Side-chain substitutions in an antibody Fv against a cupin

The target is a cupin from Planctomycetota: MTISLVEFEPHATVEPHSHPHEQMGILLTGNLTFVIAGESHPVHAGGMWRIPGGVEHSAIAGSEAVQAIDIFHPVRADYQ

The starting Fv, with heavy (H:) and light (L:) chains each numbered sequentially, is: VH: QITLKESGPTLVKPTQTLTLTCTFSGFSLSADHLFISWIRQPPGKALEWLASILHNNVIVYNPSLKSRLTVTKDTSKNQVVLTMTNMDPVDTATYYCARLDSSHFDYWGQGTLVTVSS VL: DIQMTQSPSSLSTSVGDRVTITCRASQDIDDELAWYQQKPGKAPKLLIYDADTLQSGVASRFSGSGSGTDFTFTISSLQPEDVATYFCQQSIDFNFTFGQGTKLEIK

Backbone model:
């Protein structure tokens, strides 16, 4: 299991991608919209998300800077 | 000079697939906050956002229409293409290509009226 | 989807008058609201974004205010060229919805 603190500038984006790891997280500040398997999922502070392994996803930060905790299972060796 | 222009058929039959092309100039689709968007307006009715696409292929669709919409881009031609399946007479509208700057649509094409009729 | 309700649906007034149009969101949208002008047969033109920020090149007689659910668009002194339909648009959560419009005419 890998746990990371991530930060985004306002309006930052994460291009579409997938990975074998299951990804979960919690939004601490700001707002973030995930696109998961083509479906939009807005998340506000205190909100959580889960992305099954192998599912394509992207993200768009809102008008405020984002701080979030990302959790991957199994461990993401490329983050270490 | 920033411009956007819609092109494609003006008449389609029910159940057919609509394909529209937006050709833009005067800016590059390379900034992380600039999207090319499709918006439609049925005669006498409110505007309806359809989809937005970013340079890195972040794409967001209107959830109520997602199953019918596909947006692609060709960066070498400064073009964005909308495909909308299973057209119905209620889809008769003026279709606009517009630039989204983070949260607002700052430049619009002239629009193209698409009539769906047998 | 967040519904945007404008009031009034139409308005007829005189050159030089102050015009006020309101927009209500069905839920809190902070200040993520834009105002557009649309003349017959033309595309919308952006006037105001973030509730109160005037777009570059837009006349200073146009202004906006509000936050949360209630927003106001004002023309301080109506000009003949301001005859148009005006729309609000919300942008929270990267899902955009528009008001039904307010048709503005001169007596």
């Amino acid at each position: 299991m890998t746990i990371s603190l991530v930060e985004f500038e306002p309006h930052a984006t994460v291009e579409p991608h997938s990975h074998p790891h299951e990804q979960m997280g919690i939004l601490l500040t700001g707002n973030l919209t995930f696109v998961i398997a083509g479906e939009s999922h807005p998340v506000h502070a205190g909100g959580m998300w889960r992305i099954p392994g192998g599912v394509e996803h992207s993200a768009i930060a809102g008008s405020e800077a984002v701080q979030a905790i990302d959790i991957f299972h199994p461990v993401r060796a490329d983050y270490q | 000079q920033i411009t956007l222009k819609e092109s494609g058929p003006t008449l389609v039959k029910p159940t057919q697939t609509l394909t529209l092309t937006c050709t833009f100039s005067g800016f590059s689709l390379s900034a992380d906050h600039l999207f090319i968007s499709w918006i439609r307006q049925p005669p006498g009715k409110a505007l309806e956002w359809l989809a937005s696409i970013l340079h890195n292929n972040v794409i967001v669709y209107n959830p109520s229409l997602k199953s019918r919409l596909t947006v692609t881009k060709d960066t070498s031609k400064n073009q964005v293409v909308l495909t909308m399946t299973n057209m119905d007479p209620v889809d008769t509208a003026t279709y606009y290509c517009a630039r989204l700057d983070s949260s607002h649509f700052d430049y619009w094409g002239q629009g193209t009226l698409v009539t769906v009729s047998s | 989807d967040i519904q945007m309700t404008q009031s009034p649906s139409s308005l007829s007034t005189s050159v030089g008058d102050r015009v006020t149009i309101t927009c209500r969101a069905s839920q809190d949208i902070d200040d993520e609201l834009a105002w557009y002008q649309q003349k017959p047969g033309k595309a919308p033109k952006l006037l105001i974004y973030d509730a109160d920020t005037l777009q570059s090149g837009v006349a200073s007689r146009f202004s906006g205010s509000g936050s949360g659910t209630d927003f106001t668009f004002t023309i301080s002194s109506l000009q003949p060229e301001d005859v148009a339909t005006y729309f609000c648009q919300q942008s929270i959560d990267f899902n955009f919805t528009f008001g039904q419009g307010t048709k503005l005419e001169i007596k």

All structures and changes in binding described here are computed, and none has been confirmed by measurement.

Design 1 combines H:Phe35→Val with L:Phe94→Tyr. Binding is expected to fall sharply from the start. Both phenylalanines originally rest against target Ile60, and the variant has no reliable bound structure. Either the smaller valine or the added hydroxyl could disturb this nonpolar contact.

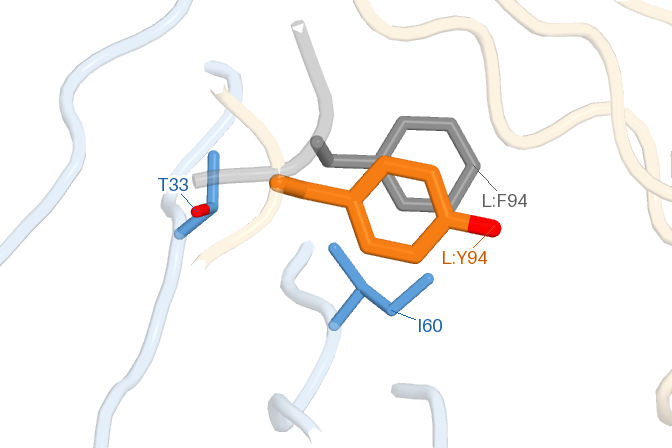
L:Phe94→Tyr beside target Thr33 and Ile60, with the old side chain gray, the new one orange and target residues blue. Here and below, any dashes link polar atoms that lie close in one sampled model; the text follows the consensus of the predictions, so the two can differ.

Design 2 makes H:His33→Tyr and H:Asn57→Asp. The predictions rate the pair roughly neutral for binding, and it is not kept. Tyrosine lies against target His11, which histidine only grazes, while aspartate preserves the contact with target Pro16. Closer contact need not bring a gain.

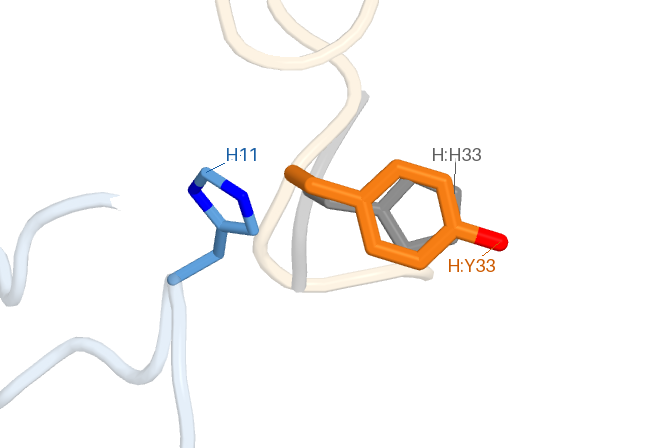
H:His33→Tyr beside target His11.

Design 3 introduces H:Leu54→His and H:Tyr61→Ser. With these in the sequence, predicted affinity is much lower. Beforehand, the leucine touches target Thr13 and the tyrosine has no consistent partner; afterward, the Fv cannot be placed with confidence. The cause could be a more polar position 54 or lost support within the antibody.

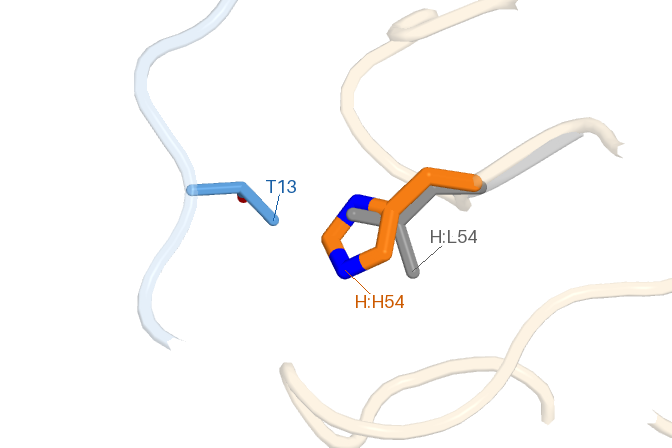
H:Leu54→His beside target Thr13.

Design 4 pairs H:Phe35→Val with H:Asn57→Phe. This leaves the modelled hold on the target far looser. The original residues meet target Ile60 and Pro16, respectively, and no dependable complex emerges after their replacement. The valine, shared with design 1, is a suspect but has not been isolated.

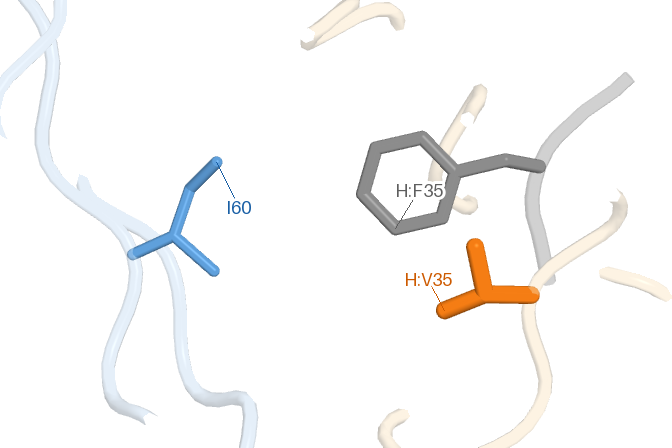
H:Phe35→Val beside target Ile60.

Design 5 carries H:Phe35→Leu alone. This Fv is predicted to engage the target much less tightly than the start, still the best design so far. The ring's contact with target Ile60 gives way to an uncertain binding mode. Since leucine is also hydrophobic, the ring's size or flat shape probably matters, perhaps in bracing nearby loops.

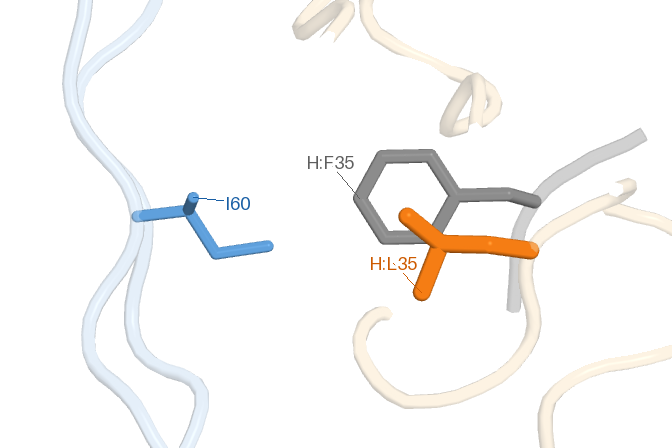
H:Phe35→Leu beside target Ile60.

Design 6 makes H:Val58→Ile. Binding is expected to increase, and the substitution is carried forward. At this CDR-H2 position, valine contacts target Ile60, whereas isoleucine also reaches target Thr13, Pro16 and Ser58. The extra carbon appears to fill space between them. Elsewhere, H:Asp32 gains hydrogen bonds to the side chain and backbone of target Thr13.

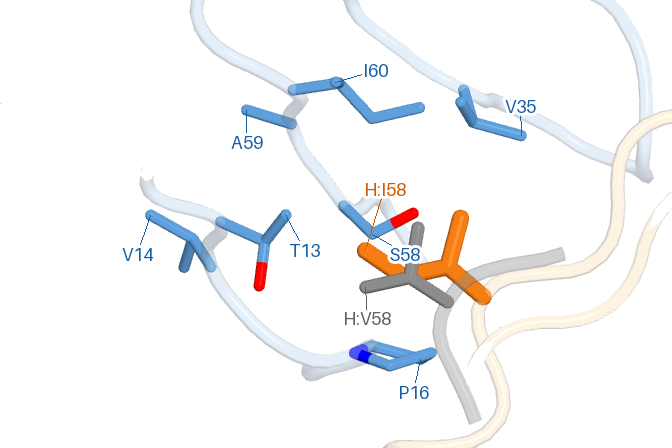
H:Val58→Ile among target Thr13, Pro16, Ser58 and Ile60.

Design 7 combines H:Ile58→His with H:Tyr61→Ser. The predictions mark this as a large loss for binding relative to design 6. There, isoleucine sits among its target neighbors, and H:Tyr61 touches target Gly38 and shares a backbone hydrogen bond with it. The variant yields no trustworthy complex. A polar ring may suit position 58 poorly, though the serine could also be responsible.

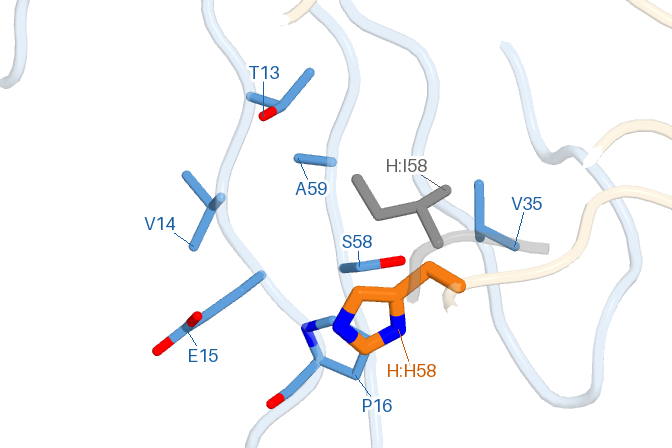
H:Ile58→His, overlaid on the earlier design's pose, near target Thr13, Pro16 and Ser58.

Design 8 introduces H:Asn56→Glu in CDR-H2. Once it is present, computed affinity is far lower. Asparagine hydrogen-bonds to target Thr13 and lies against target Glu15, while the variant's contacts cannot be assigned. Glutamate is longer, lacks the amide's hydrogen-bond donor and would bring like charges together, any of which could explain the loss.

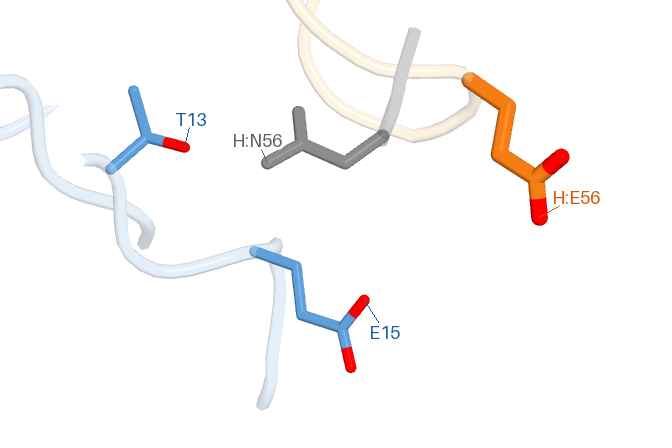
H:Asn56→Glu, overlaid on the earlier design's pose, near target Thr13 and Glu15.

Design 9 makes H:Asp32→Tyr and H:Ile58→Gly. Together they leave the predicted grip much looser, with no well-defined bound arrangement. They remove both the carboxylate that bonds to target Thr13 and the side chain spanning target Pro16 and Ile60. Glycine may also make the loop more flexible.

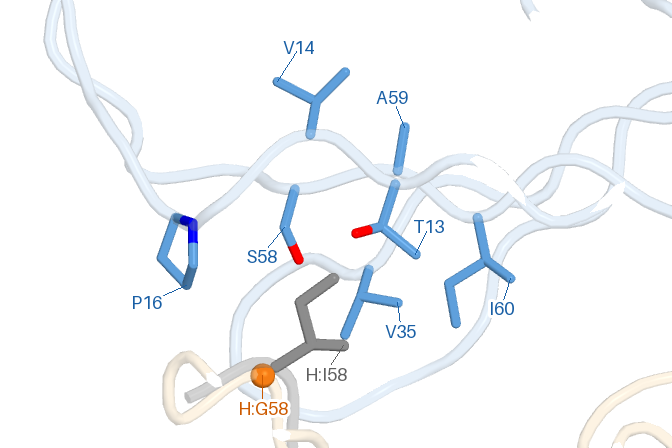
H:Ile58→Gly, overlaid on the earlier design's pose, near target Thr13, Pro16 and Ile60.

Design 10 pairs H:Leu54→Asn with L:Glu32→Asp. This Fv is predicted to bind more tightly than design 6, and both substitutions are kept. The shorter aspartate in CDR-L1 hydrogen-bonds to target Ser63, whereas glutamate has no steady partner. Asparagine only brushes target Thr13, against which leucine rests. H:Asp32 loses its bond to that threonine's backbone, and H:His33 and H:Phe35 ease away from target His11 and Ile60. The new bond may outweigh these losses, but neither substitution can be credited alone.

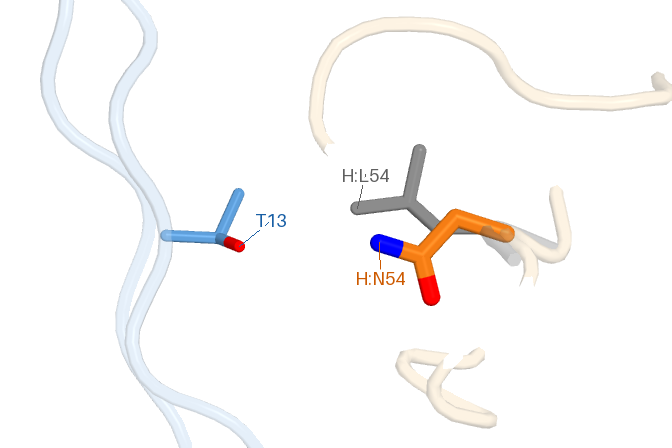
H:Leu54→Asn beside target Thr13.

Design 11 carries H:Ile59→Leu and L:Ile92→Thr. Binding is expected to stay about level with design 10, which remains the best design so far. Either residue at H:59 only skims target Val35 and Gly38. At L:92, a faint contact with target Asn31 persists and one with target His44 disappears. Such marginal positions seem to tolerate modest changes.

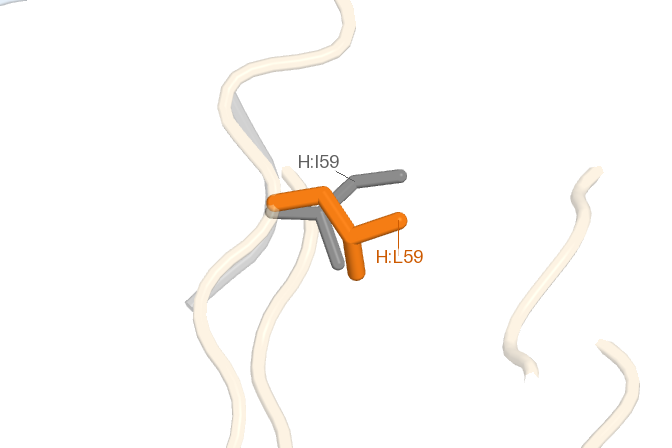
H:Ile59→Leu, with no target residue near enough to draw.

Design 12 makes H:Ile58→Leu and H:Ser102→Arg. The predictions count the pair as a gain for binding, and both are carried forward. Leucine retains target Thr13, Pro16, Ser58 and Ile60, giving up a contact that isoleucine makes with target Glu15 in design 10. In CDR-H3, arginine lies against target His11, as serine does. New hydrogen bonds join H:Asn56 to target Glu15, and L:Asp93 to target Asn31 and Thr33. Meanwhile, H:Asp32 and H:Tyr61 lose their bonds to target Thr13 and Gly38, and H:Val60 loses its packing with target Val35. The benefit may come from this wider resettling.

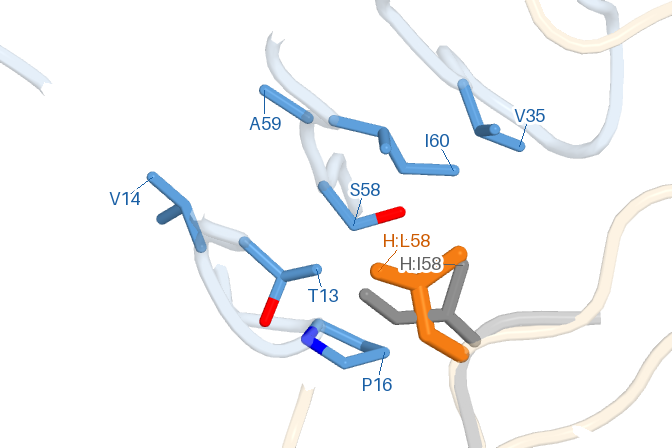
H:Ile58→Leu among target Thr13, Pro16, Ser58 and Ile60.

Design 13 introduces H:Asp32→His and L:Ile92→Leu. With both in place, predicted affinity is essentially unchanged, so design 12 stands. Aspartate simply touches target Thr13, while histidine hydrogen-bonds to it and meets target Ala12. L:92 stays at the fringe of target Asn31 and His44. L:Phe94 loses its contact with target Thr33, possibly offsetting the additions.

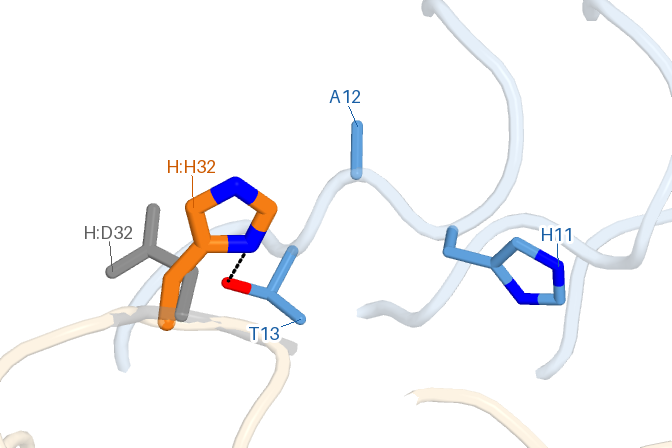
H:Asp32→His beside target His11, Ala12 and Thr13.

Design 14 combines H:Phe35→Pro with H:Ser103→Ile. These leave the modelled hold far weaker and the binding mode unresolved. In design 12, the phenylalanine only grazes target Thr13 and Ile60, and the serine target His11, so direct contacts do not explain the loss. Proline might distort CDR-H1, or isoleucine might crowd CDR-H3.

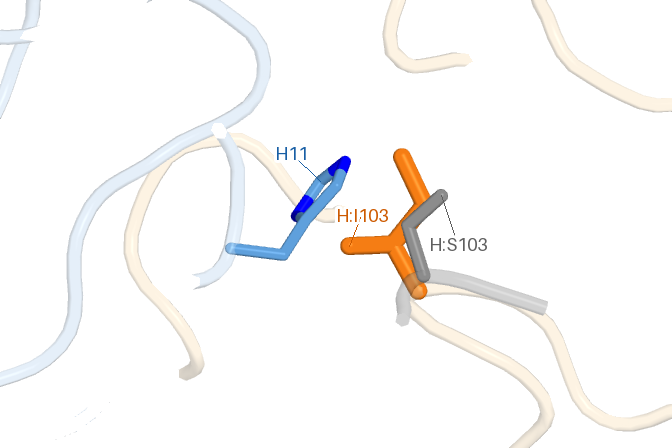
H:Ser103→Ile beside target His11.

Design 15 makes H:Leu58→Arg and H:Arg102→Phe. The resulting Fv is predicted to engage the target far less tightly than design 12. The leucine spanning target Pro16 and Ile60 and the arginine against target His11 are both replaced, and no credible complex results. A long, charged side chain probably fits the leucine's site badly, although the phenylalanine may contribute.

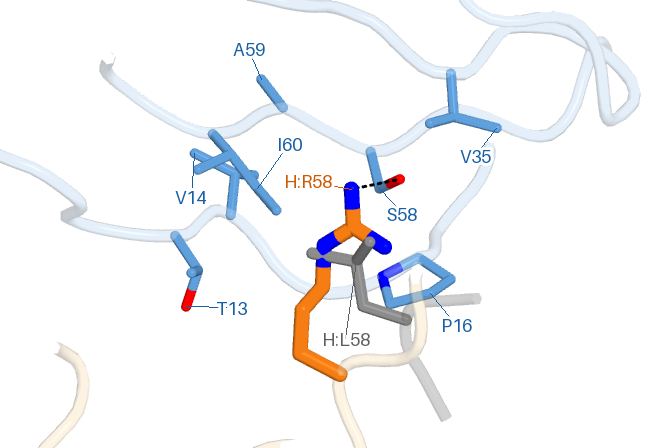
H:Leu58→Arg, overlaid on the earlier design's pose, near target Thr13, Pro16 and Ile60.

Design 16 pairs H:His33→Tyr with H:Asn54→Thr. Binding is expected to decrease relative to design 12. Tyrosine, like histidine, hardly reaches target His11, and threonine loses asparagine's light touch on target Thr13. The cost may be indirect: H:Asn56 loses its hydrogen bond to target Glu15, and L:Asp93 loses its bond to target Asn31 and its packing against target His44.

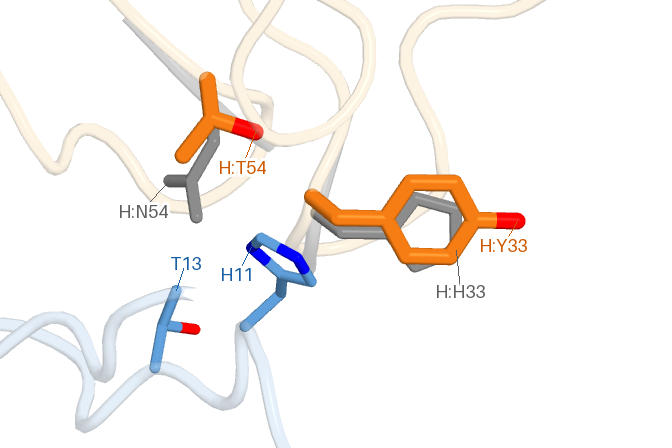
H:His33→Tyr and H:Asn54→Thr beside target His11 and Thr13.

Design 12 is the best overall and is predicted to bind far better than the start. It carries H:Leu54→Asn, H:Val58→Leu, H:Ser102→Arg and L:Glu32→Asp: VH: QITLKESGPTLVKPTQTLTLTCTFSGFSLSADHLFISWIRQPPGKALEWLASINHNNLIVYNPSLKSRLTVTKDTSKNQVVLTMTNMDPVDTATYYCARLDRSHFDYWGQGTLVTVSS VL: DIQMTQSPSSLSTSVGDRVTITCRASQDIDDDLAWYQQKPGKAPKLLIYDADTLQSGVASRFSGSGSGTDFTFTISSLQPEDVATYFCQQSIDFNFTFGQGTKLEIK

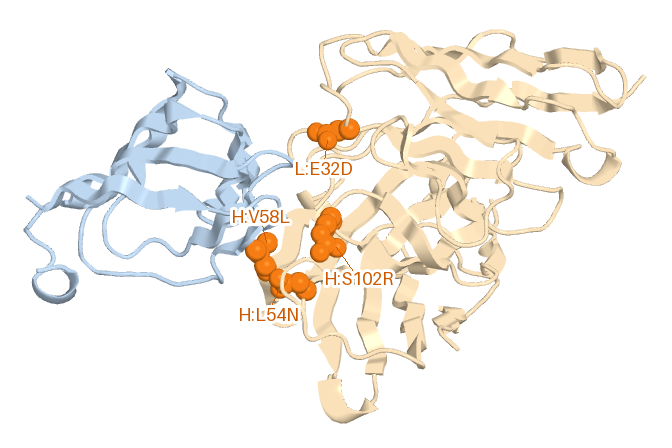
The final complex, with the target pale blue, the Fv pale orange and side chains that differ from the start as orange spheres.

Against this cupin, the predictions favor a nonpolar center bordered by polar contacts. Leucine or isoleucine at H:58 spans target Thr13, Pro16, Ser58 and Ile60, while the ring of L:Phe94 covers target Thr33 and Ile60. Short polar side chains supply the hydrogen bonds: H:Asn56 to target Glu15, L:Asp32 to target Ser63, and L:Asp93 to target Asn31 and His44. The framework residue H:Lys66 forms a salt bridge with target Glu39, and H:Asp32 and H:Arg102 rest against target Thr13 and His11.

The predictions also favor keeping phenylalanine at H:35, despite its slight final contact, and avoiding glutamate at H:56. On the weaker evidence of paired substitutions, they disfavor glycine, histidine and arginine at H:58.